Side-chain swaps in a nanobody designed against a bacterial metallo-endopeptidase

The target is an ImmA/IrrE family metallo-endopeptidase from Sporolactobacillus: MSSRIDQIVAAHIKRFKTNDPFKIAAANNIMVKFWTFSNNEVFGIYRYERRNRFVFINRNLPISQQIFTCGHEVFHALYHTRMNTLFLSKNTLYPVGRFEREASEYSTKLLLYGISKNSDMTKESVCKEYGIPYEMQQYM

The starting nanobody, numbered sequentially along its chain: QVQLQESGGGLVQAGGSLRLSCAVSGIPVRDAINYWYRQAPGKQRELVAIILFDGDTEYADSAKGRFTISRDNTKNTVYLQMDNLKPEDTAVYYCNAVRGRSQYWGQGTQVTVSS

Folding the sequences together gives this model.
């Protein structure tokens, strides 16, 4: 049985004809900006301001993590539109709850859409390749 | 197969200019987000400039006001115009394209700025 996030990813692939989160952002008039953050743990921020949806990505991240972060923040822009959120590199002290998990699950499944499960690559190596946080292996 | 090929590097005196080119085959440049990075010996690769799908650009602080990223969709080429070059700009310059979950790198071109 497909999860709710699986169904959303499949629908987005069909509708937008891409799994590229930057193209999905552009198709939905989501403003993507690249920012330097003083806290090394910050991956990105989603802000809803004056009817505009802004995604800020930490430009000091490896490119694969920038791509993952874009997918994460695009999900907030589309499904958690009125929330202002902060995406951190890990969830060490308190789980950020369902909304952050959904955004990370979406980005994971979006980026891995169509990748063969019969590969000799470990889940760890796939996560490194595509900038996916280690804890997201559970959705693979 | 996606391929990126940088050119236009070389030796230049401080205060001079160079234009780097990144010829892209296998994808249209307008379908990608394009980056320029540089790497000096013994240092980590660092961002120089980004151009997004809509033409918006971003620059590292060291590049602002001196460097300009652009693209030509008909030639399928990304450019980095570098003006007022300084010895600290000496590095191998790499272009990169991001499309979907994938990134593609060029081989790099050496830029050497003499004092």
């Amino acid at each position: 049985m497909s999860s709710r996030i699986d169904q959303i990813v499949a629908a987005h692939i069909k509708r937008f004809k891409t799994n590229d989160p930057f193209k999905i952002a552009a198709a939905n008039n989501i403003m993507v900006k690249f920012w330097t953050f003083s806290n090394n743990e910050v991956f990105g921020i989603y802000r809803y301001e004056r009817r505009n949806r802004f995604v800020f990505i930490n430009r000091n991240l490896p490119i694969s993590q920038q791509i993952f972060t874009c997918g994460h923040e695009v999900f907030h822009a589309l499904y958690h539109t009125r929330m202002n959120t902060l995406f951190l590199s890990k969830n060490t002290l308190y789980p950020v709850g369902r909304f952050e998990r959904e955004a990370s699950e979406y980005s994971t499944k979006l980026l891995l859409y169509g990748i063969s499960k019969n590969s000799d690559m470990t889940k760890e190596s796939v996560c490194k390749e595509y900038g996916i946080p280690y804890e997201m292996q559970q959705y693979m | 197969q996606v391929q990126l090929q940088e050119s236009g590097g070389g030796l230049v005196q401080a205060g001079g200019s160079l234009r780097l080119s990144c010829a892209v085959s296998g994808i249209p440049v307008r379908d990608a987000i394009n980056y320029w990075y540089r790497q000096a010996p013994g240092k980590q690769r660092e961002l120089v400039a980004i151009i997004l799908f809509d033409g918006d650009t971003e620059y590292a602080d060291s590049a602002k006001g001196r460097f300009t990223i652009s693209r030509d969709n008909t030639k399928n080429t990304v450019y980095l115009q570098m003006d007022n070059l300084k010895p600290e700009d000496t590095a191998v310059y790499y272009c990169n394209a991001v499309r979907g979950r994938s990134q593609y790198w060029g081989q790099g071109t050496q830029v050497t700025v003499s004092s």

All structures and outcomes described here are predictions, and none has been checked by experiment.

The first design has glycine in place of Asp31 in CDR1 and alanine in place of Arg101 in CDR3. Predicted affinity is far lower. Asp31 normally forms a salt bridge and a backbone hydrogen bond with target Lys23, while Arg101 lies against target Leu111, Ile115 and Tyr130 and hydrogen-bonds to the backbone of Leu111 and Tyr113. The variant cannot be placed reliably, perhaps because two anchors shrink at once. The starting sequence remains the incumbent, the best design so far.

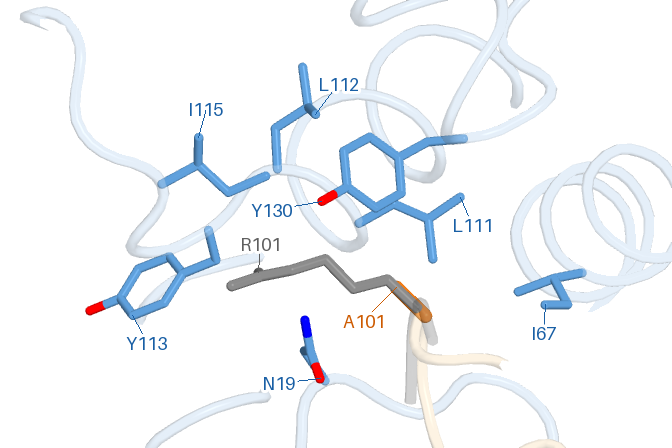
Alanine in place of Arg101, overlaid on the earlier pose near target Leu111, Tyr113, Ile115 and Tyr130, with the old side chain gray, the new one orange and target residues blue. Only one of the repeated predictions is pictured each time, with dashes for its possible hydrogen bonds; a bond that most other predictions lack is treated as absent in the text.

Threonine in place of Ile33 in CDR1, alanine in place of Leu52 in CDR2 and glutamate in place of Gly100 in CDR3 also make a much poorer predicted binder. In the incumbent, Ile33 covers target Phe22, Leu52 meets target Val32 and Phe34, and the Gly100 backbone hydrogen-bonds to target Asp20. No dependable binding geometry emerges for the variant. Lost nonpolar surface or an acid near Asp20 could contribute, but the swaps cannot be judged separately.

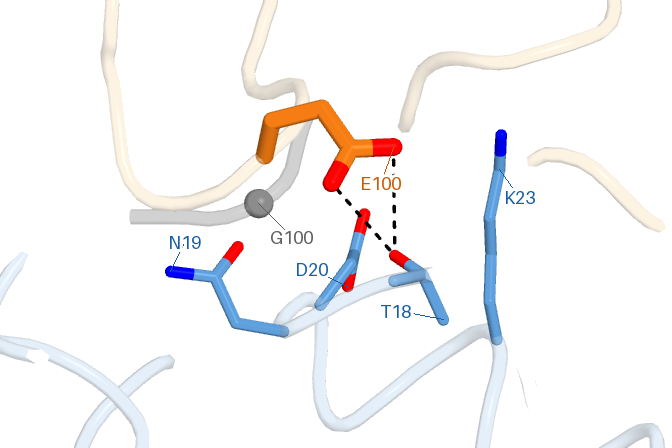
Glutamate in place of Gly100, near target Asn19, Asp20 and Lys23.

With aspartate in place of Glu58 in CDR2, predicted affinity is higher. Both acids rest on target Phe34, but the shorter one also forms a salt bridge with target Arg59, suggesting a better-placed charge. That apparently outweighs the loss of the Asp31 salt bridge, the Leu52 contact with target Val32 and a backbone hydrogen bond from binder Tyr59 to Arg59. This design becomes the incumbent.

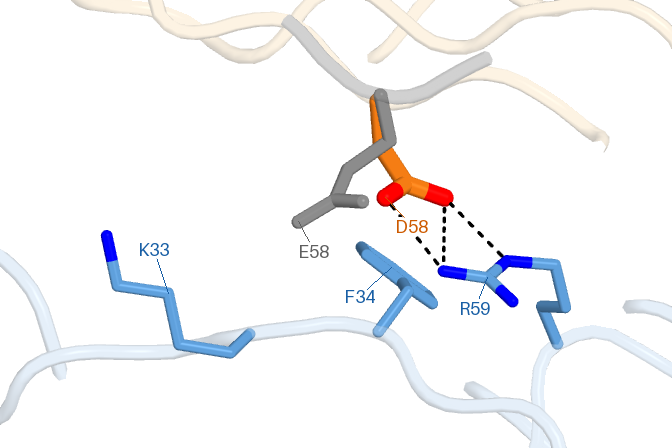
Aspartate in place of Glu58, with target Lys33, Phe34 and Arg59.

Two CDR3 swaps, leucine in place of Val98 and isoleucine in place of Arg101, give a better predicted binder. Valine reaches only target Ile67, whereas leucine spans Ile63 and Ile67. Isoleucine gives up arginine's hydrogen bonds but sits against target Ile67, Leu111 and Tyr130. Binder Tyr59 regains its backbone hydrogen bond, and Gly100 loses its own. Greasy side chains plausibly suit this largely nonpolar helical surface, though neither swap can claim the gain alone. Both are kept.

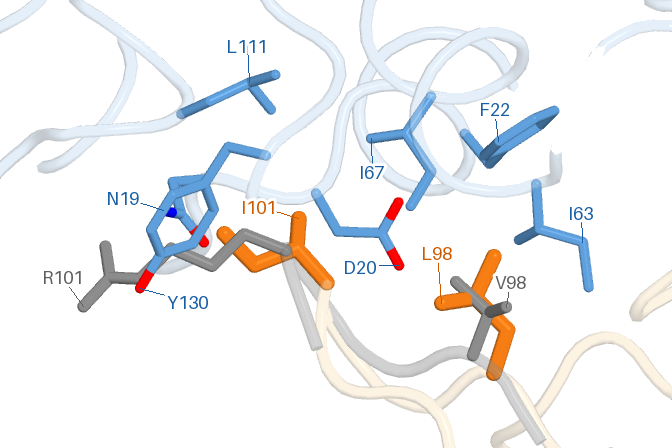
Leucine in place of Val98 and isoleucine in place of Arg101, among target Phe22, Ile63, Ile67, Leu111 and Tyr130.

The next design has serine in place of Asp58, asparagine in place of Gly100 and arginine in place of Ser102, and predicted affinity is higher again. Ser58 exchanges the salt bridge for hydrogen bonds to target Arg59 and the Phe34 backbone, while binder Asp61, in the framework, takes over the charge pairing with Arg59. Asn100 restores the backbone bond to target Asp20 and adds a hydrogen bond to Lys23. Arg102 only grazes target Glu129 and Tyr130, where serine had no lasting contact. Binder Leu98 now reaches target Phe22, although binder Arg99 comes near the like charge of Lys23. The richer polar network may explain the gain, and all three swaps enter the incumbent.

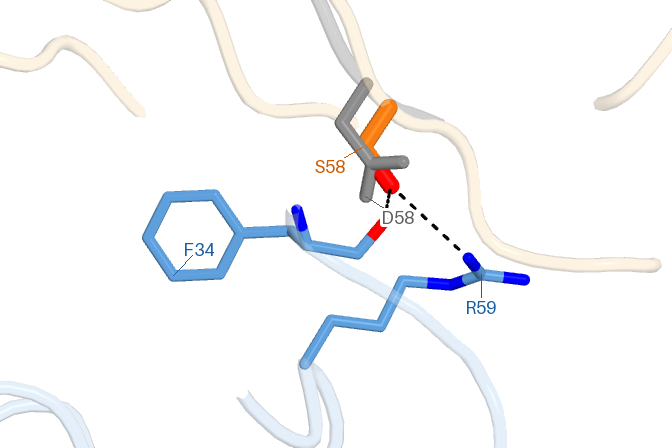
Serine in place of Asp58, with target Phe34 and Arg59.

Phenylalanine in place of Tyr35 in CDR1, together with isoleucine in place of Phe53 in CDR2, yields a far poorer predicted binder. Tyr35 lies against target Ile63 and Gln66 and hydrogen-bonds to the latter; without the hydroxyl, only the Ile63 contact survives. Ile53 still meets target Lys23 but loses the Phe22 contact of the aromatic ring. Each conservative swap thus removes a specific interaction, and either could account for the drop.

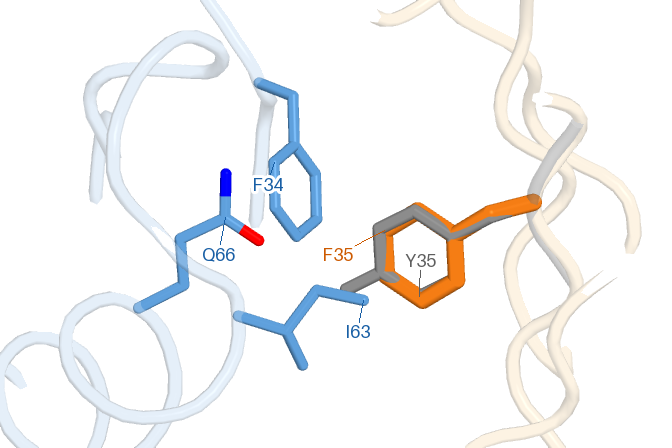
Phenylalanine in place of Tyr35, with target Phe34, Ile63 and Gln66.

When CDR3 carries threonine in place of Asn96 and tyrosine in place of Ile101, predicted affinity is much lower. Asn96 only brushes target Ile63, but Ile101 nestles among target Asn19, Asp20, Ile67, Leu111 and Tyr130. The variant's position on the target is uncertain. A rigid phenol may fit poorly in isoleucine's space, although an effect of threonine on the loop cannot be excluded.

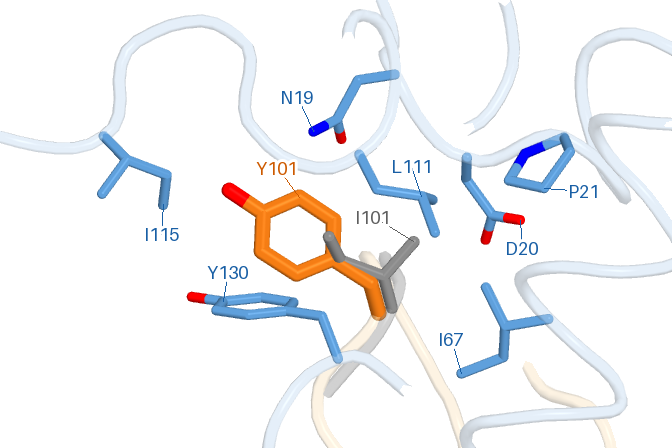
Tyrosine in place of Ile101, overlaid on the earlier pose among target Asn19, Asp20, Ile67, Leu111 and Tyr130.

Threonine in place of Tyr35, as a single swap, makes a much poorer predicted binder. The short side chain holds no lasting contact with the target, and the salt bridge between binder Asp61 and target Arg59 also disappears. A hydroxyl alone is apparently insufficient. Tyrosine's ring seems necessary both to cover target Ile63 and to carry that hydroxyl out to Gln66.

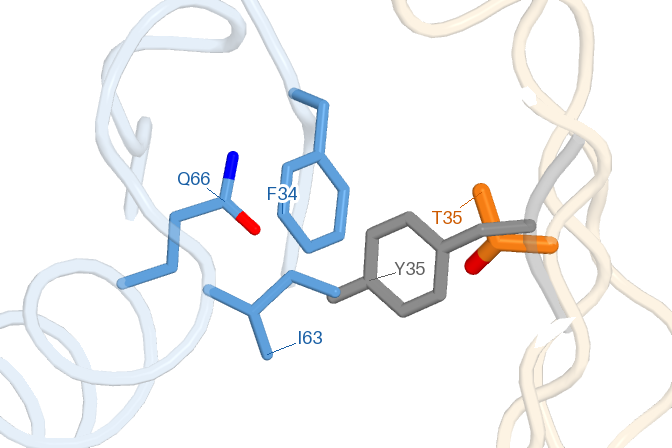
Threonine in place of Tyr35, near target Phe34, Ile63 and Gln66.

Predicted affinity is far lower with aspartate in place of Ser58 and phenylalanine in place of Ile101. Asp58 recovers its salt bridge to target Arg59, but serine's hydrogen bonds and the Asp61 salt bridge are lost, so the acid only replaces an existing charge pair. Phe101 gains target Pro21 and loses Tyr130, and Leu98 no longer reaches target Phe22. The ring may unsettle CDR3, but both sites change and the cost cannot be apportioned.

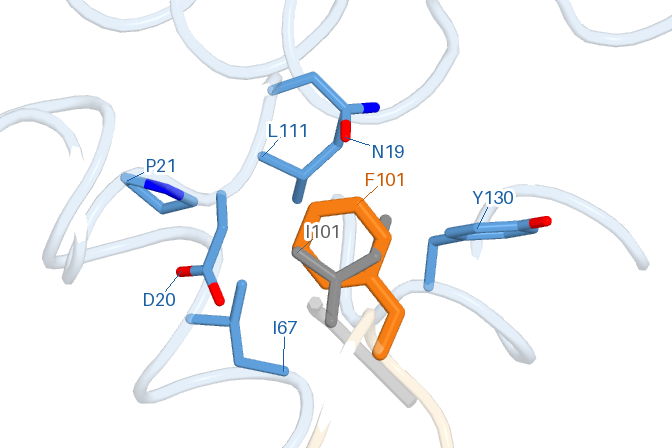
Phenylalanine in place of Ile101, among target Asn19, Asp20, Pro21, Ile67, Leu111 and Tyr130.

A design with glycine in place of Leu98 is a far poorer predicted binder. Leucine bridges target Phe22, Ile63 and Ile67; glycine has no persistent contact, and the nanobody adopts a different pose. This suggests that Leu98 is a hydrophobic anchor that helps orient the whole binder, although glycine may also loosen the loop.

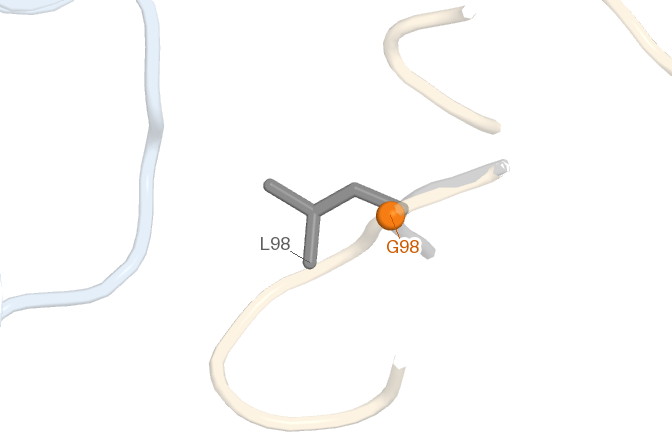
Glycine in place of Leu98, with the old binder overlaid on the new pose and no target residue close enough to draw.

Aspartate in place of Ser58, glycine in place of Asn100 and arginine in place of Ile101 bring back three earlier residues, and predicted affinity is much lower. Asp58 again pairs with target Arg59, which loses its bonds to binder Tyr59 and Asp61. Gly100 keeps the backbone bond to target Asp20 but cannot reach Lys23. Arg101 recovers target Ile115 and a hydrogen bond to the Leu111 backbone while giving up Asp20 and Ile67. The result fits the earlier gains without singling out one position.

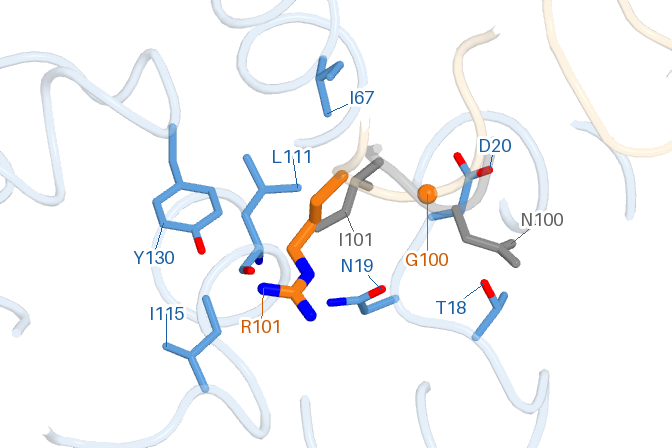
Arginine in place of Ile101 and glycine in place of Asn100, near target Asn19, Asp20, Ile67, Leu111, Ile115 and Tyr130.

Tyrosine in place of Asp56 in CDR2 leaves predicted affinity about the same. The salt bridge to target Lys33 gives way to packing against that lysine and a hydrogen bond to the target Phe34 backbone, a bond that binder Ser58 loses. The exchanges appear to balance, so a charge here seems optional. The incumbent keeps Asp56.

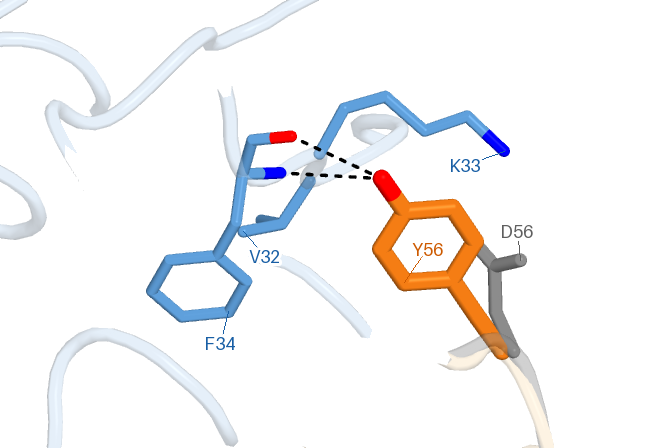
Tyrosine in place of Asp56, with target Val32, Lys33 and Phe34.

With aspartate in place of Asn100, the design is neither a better nor a poorer predicted binder. The backbone bond to target Asp20 persists, and the hydrogen bond to target Lys23 becomes a salt bridge. The new carboxylate also lies near that of Asp20, so attraction and repulsion probably cancel. Asn100 stays.

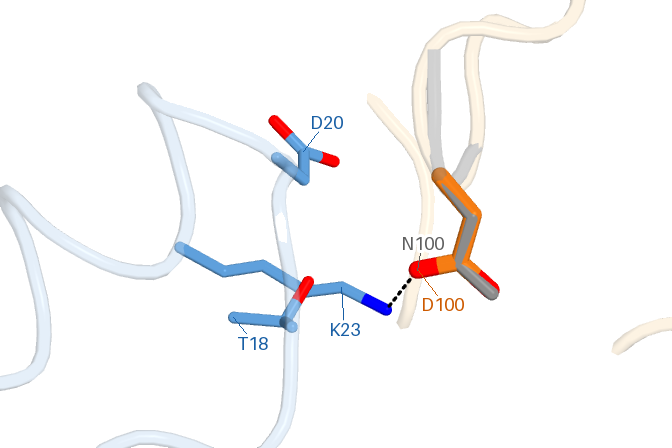
Aspartate in place of Asn100, with target Thr18, Asp20 and Lys23.

Predicted affinity hardly changes with serine in place of Leu52. Leucine lies on Val32 and Phe34 in a target strand, whereas serine makes only slight contact with Phe34. Binder Ile33, however, now meets that ring and may compensate. The incumbent retains Leu52, though it matters less than its contacts suggest.

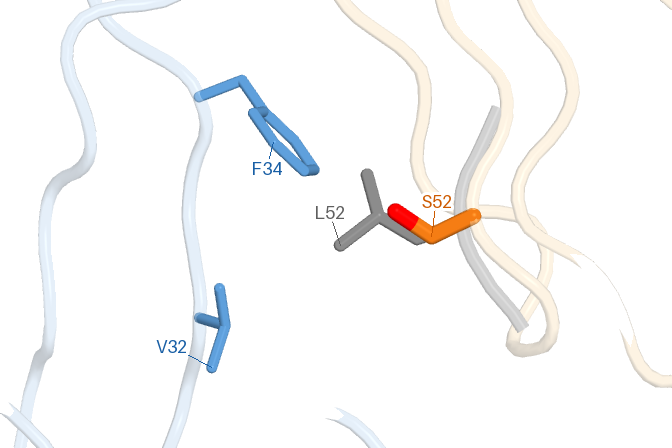
Serine in place of Leu52, with target Val32 and Phe34.

Combining threonine in place of Tyr35, aspartate in place of Leu52 and valine in place of Ile101 produces a much poorer predicted binder. Thr35 again falls short of the target, Asp52 scarcely reaches target Val32, and Val101 retains only target Asp20 and Ile67. Binder Phe53 gains target Ala26, but Leu98 loses Phe22. Since Thr35 causes a large drop by itself, little can be concluded about the other two swaps.

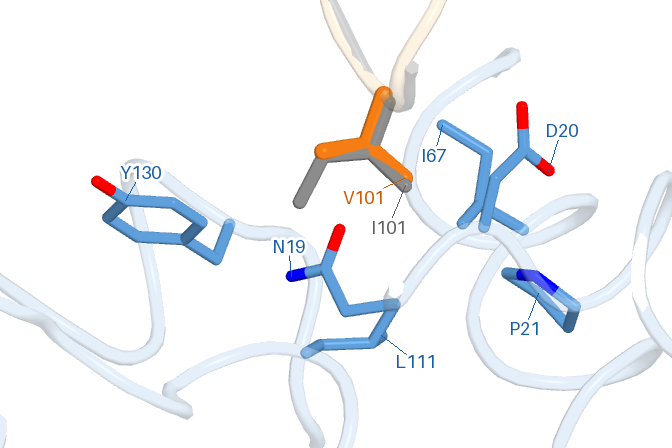
Valine in place of Ile101, near target Asn19, Asp20, Ile67, Leu111 and Tyr130.

Glutamate in place of Asp56 and glutamine in place of Arg102 give a comparable predicted binder. The longer acid preserves the salt bridge to target Lys33, and glutamine gives up only arginine's marginal contact with target Glu129 and Tyr130. Both positions appear tolerant, and the incumbent stands.

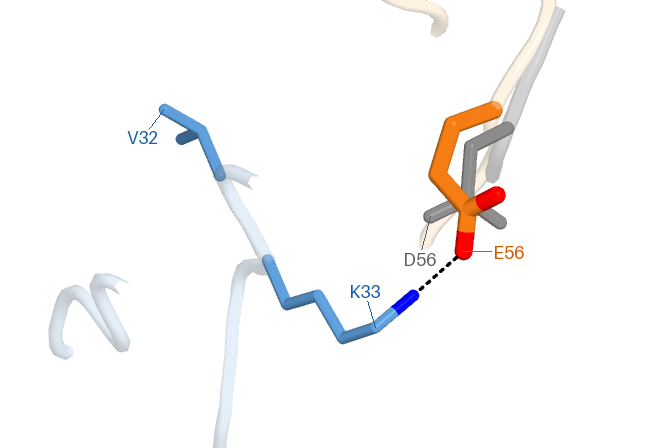
Glutamate in place of Asp56, with target Val32 and Lys33.

With asparagine in place of Tyr35, predicted affinity is lower. Asparagine just skims target Ile63 and loses Gln66 altogether. Its amide can form hydrogen bonds but presumably lacks the reach. The contacts do little to explain why it costs less than threonine.

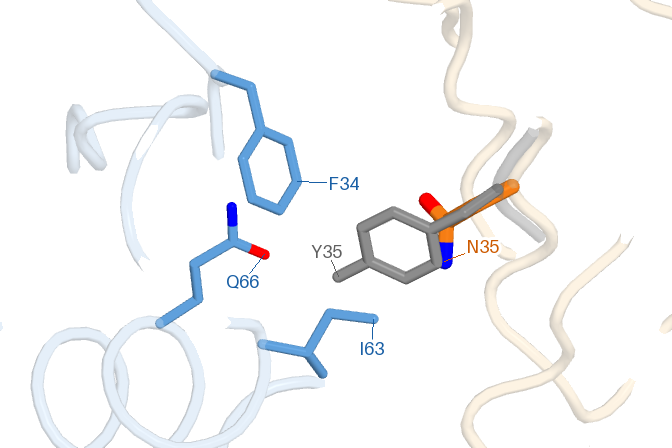
Asparagine in place of Tyr35, near target Phe34, Ile63 and Gln66.

The best design overall is therefore the incumbent carrying Ser58, Leu98, Asn100, Ile101 and Arg102, a far better predicted binder than the starting nanobody.

Its sequence is: QVQLQESGGGLVQAGGSLRLSCAVSGIPVRDAINYWYRQAPGKQRELVAIILFDGDTSYADSAKGRFTISRDNTKNTVYLQMDNLKPEDTAVYYCNALRNIRQYWGQGTQVTVSS

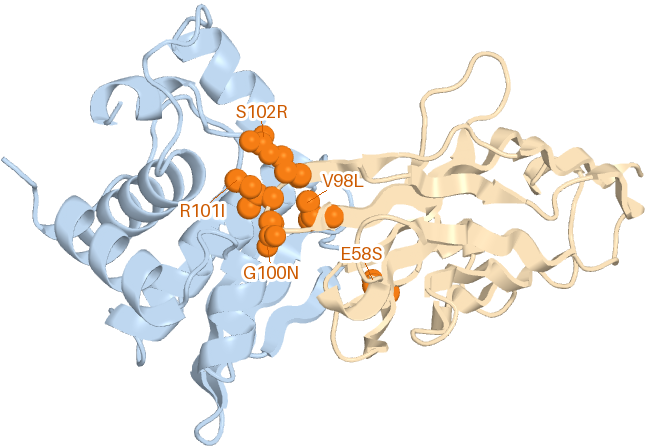
The final complex, with the target pale blue, the binder pale orange and side chains that differ from the start as orange spheres.

Against this target, the predictions most clearly favor two binder anchors: tyrosine at position 35, covering target Ile63 and hydrogen-bonding to Gln66, and leucine at 98, spanning target Phe22, Ile63 and Ile67. Small polar residues at 35 and glycine at 98 are best avoided. Evidence from combined swaps also supports isoleucine at 101, against target Ile67, Leu111 and Tyr130, over aromatic rings or arginine, and keeping phenylalanine at 53 against target Phe22.

Around these anchors, the predictions favor short polar side chains: serine at 58, bonding to target Arg59 and the Phe34 backbone while binder Asp61 supplies the salt bridge, and asparagine or aspartate at 100, facing target Lys23. Positions 52, 56 and 102 allow some variety. An added salt bridge offers little predicted benefit when it displaces another or brings like charges together.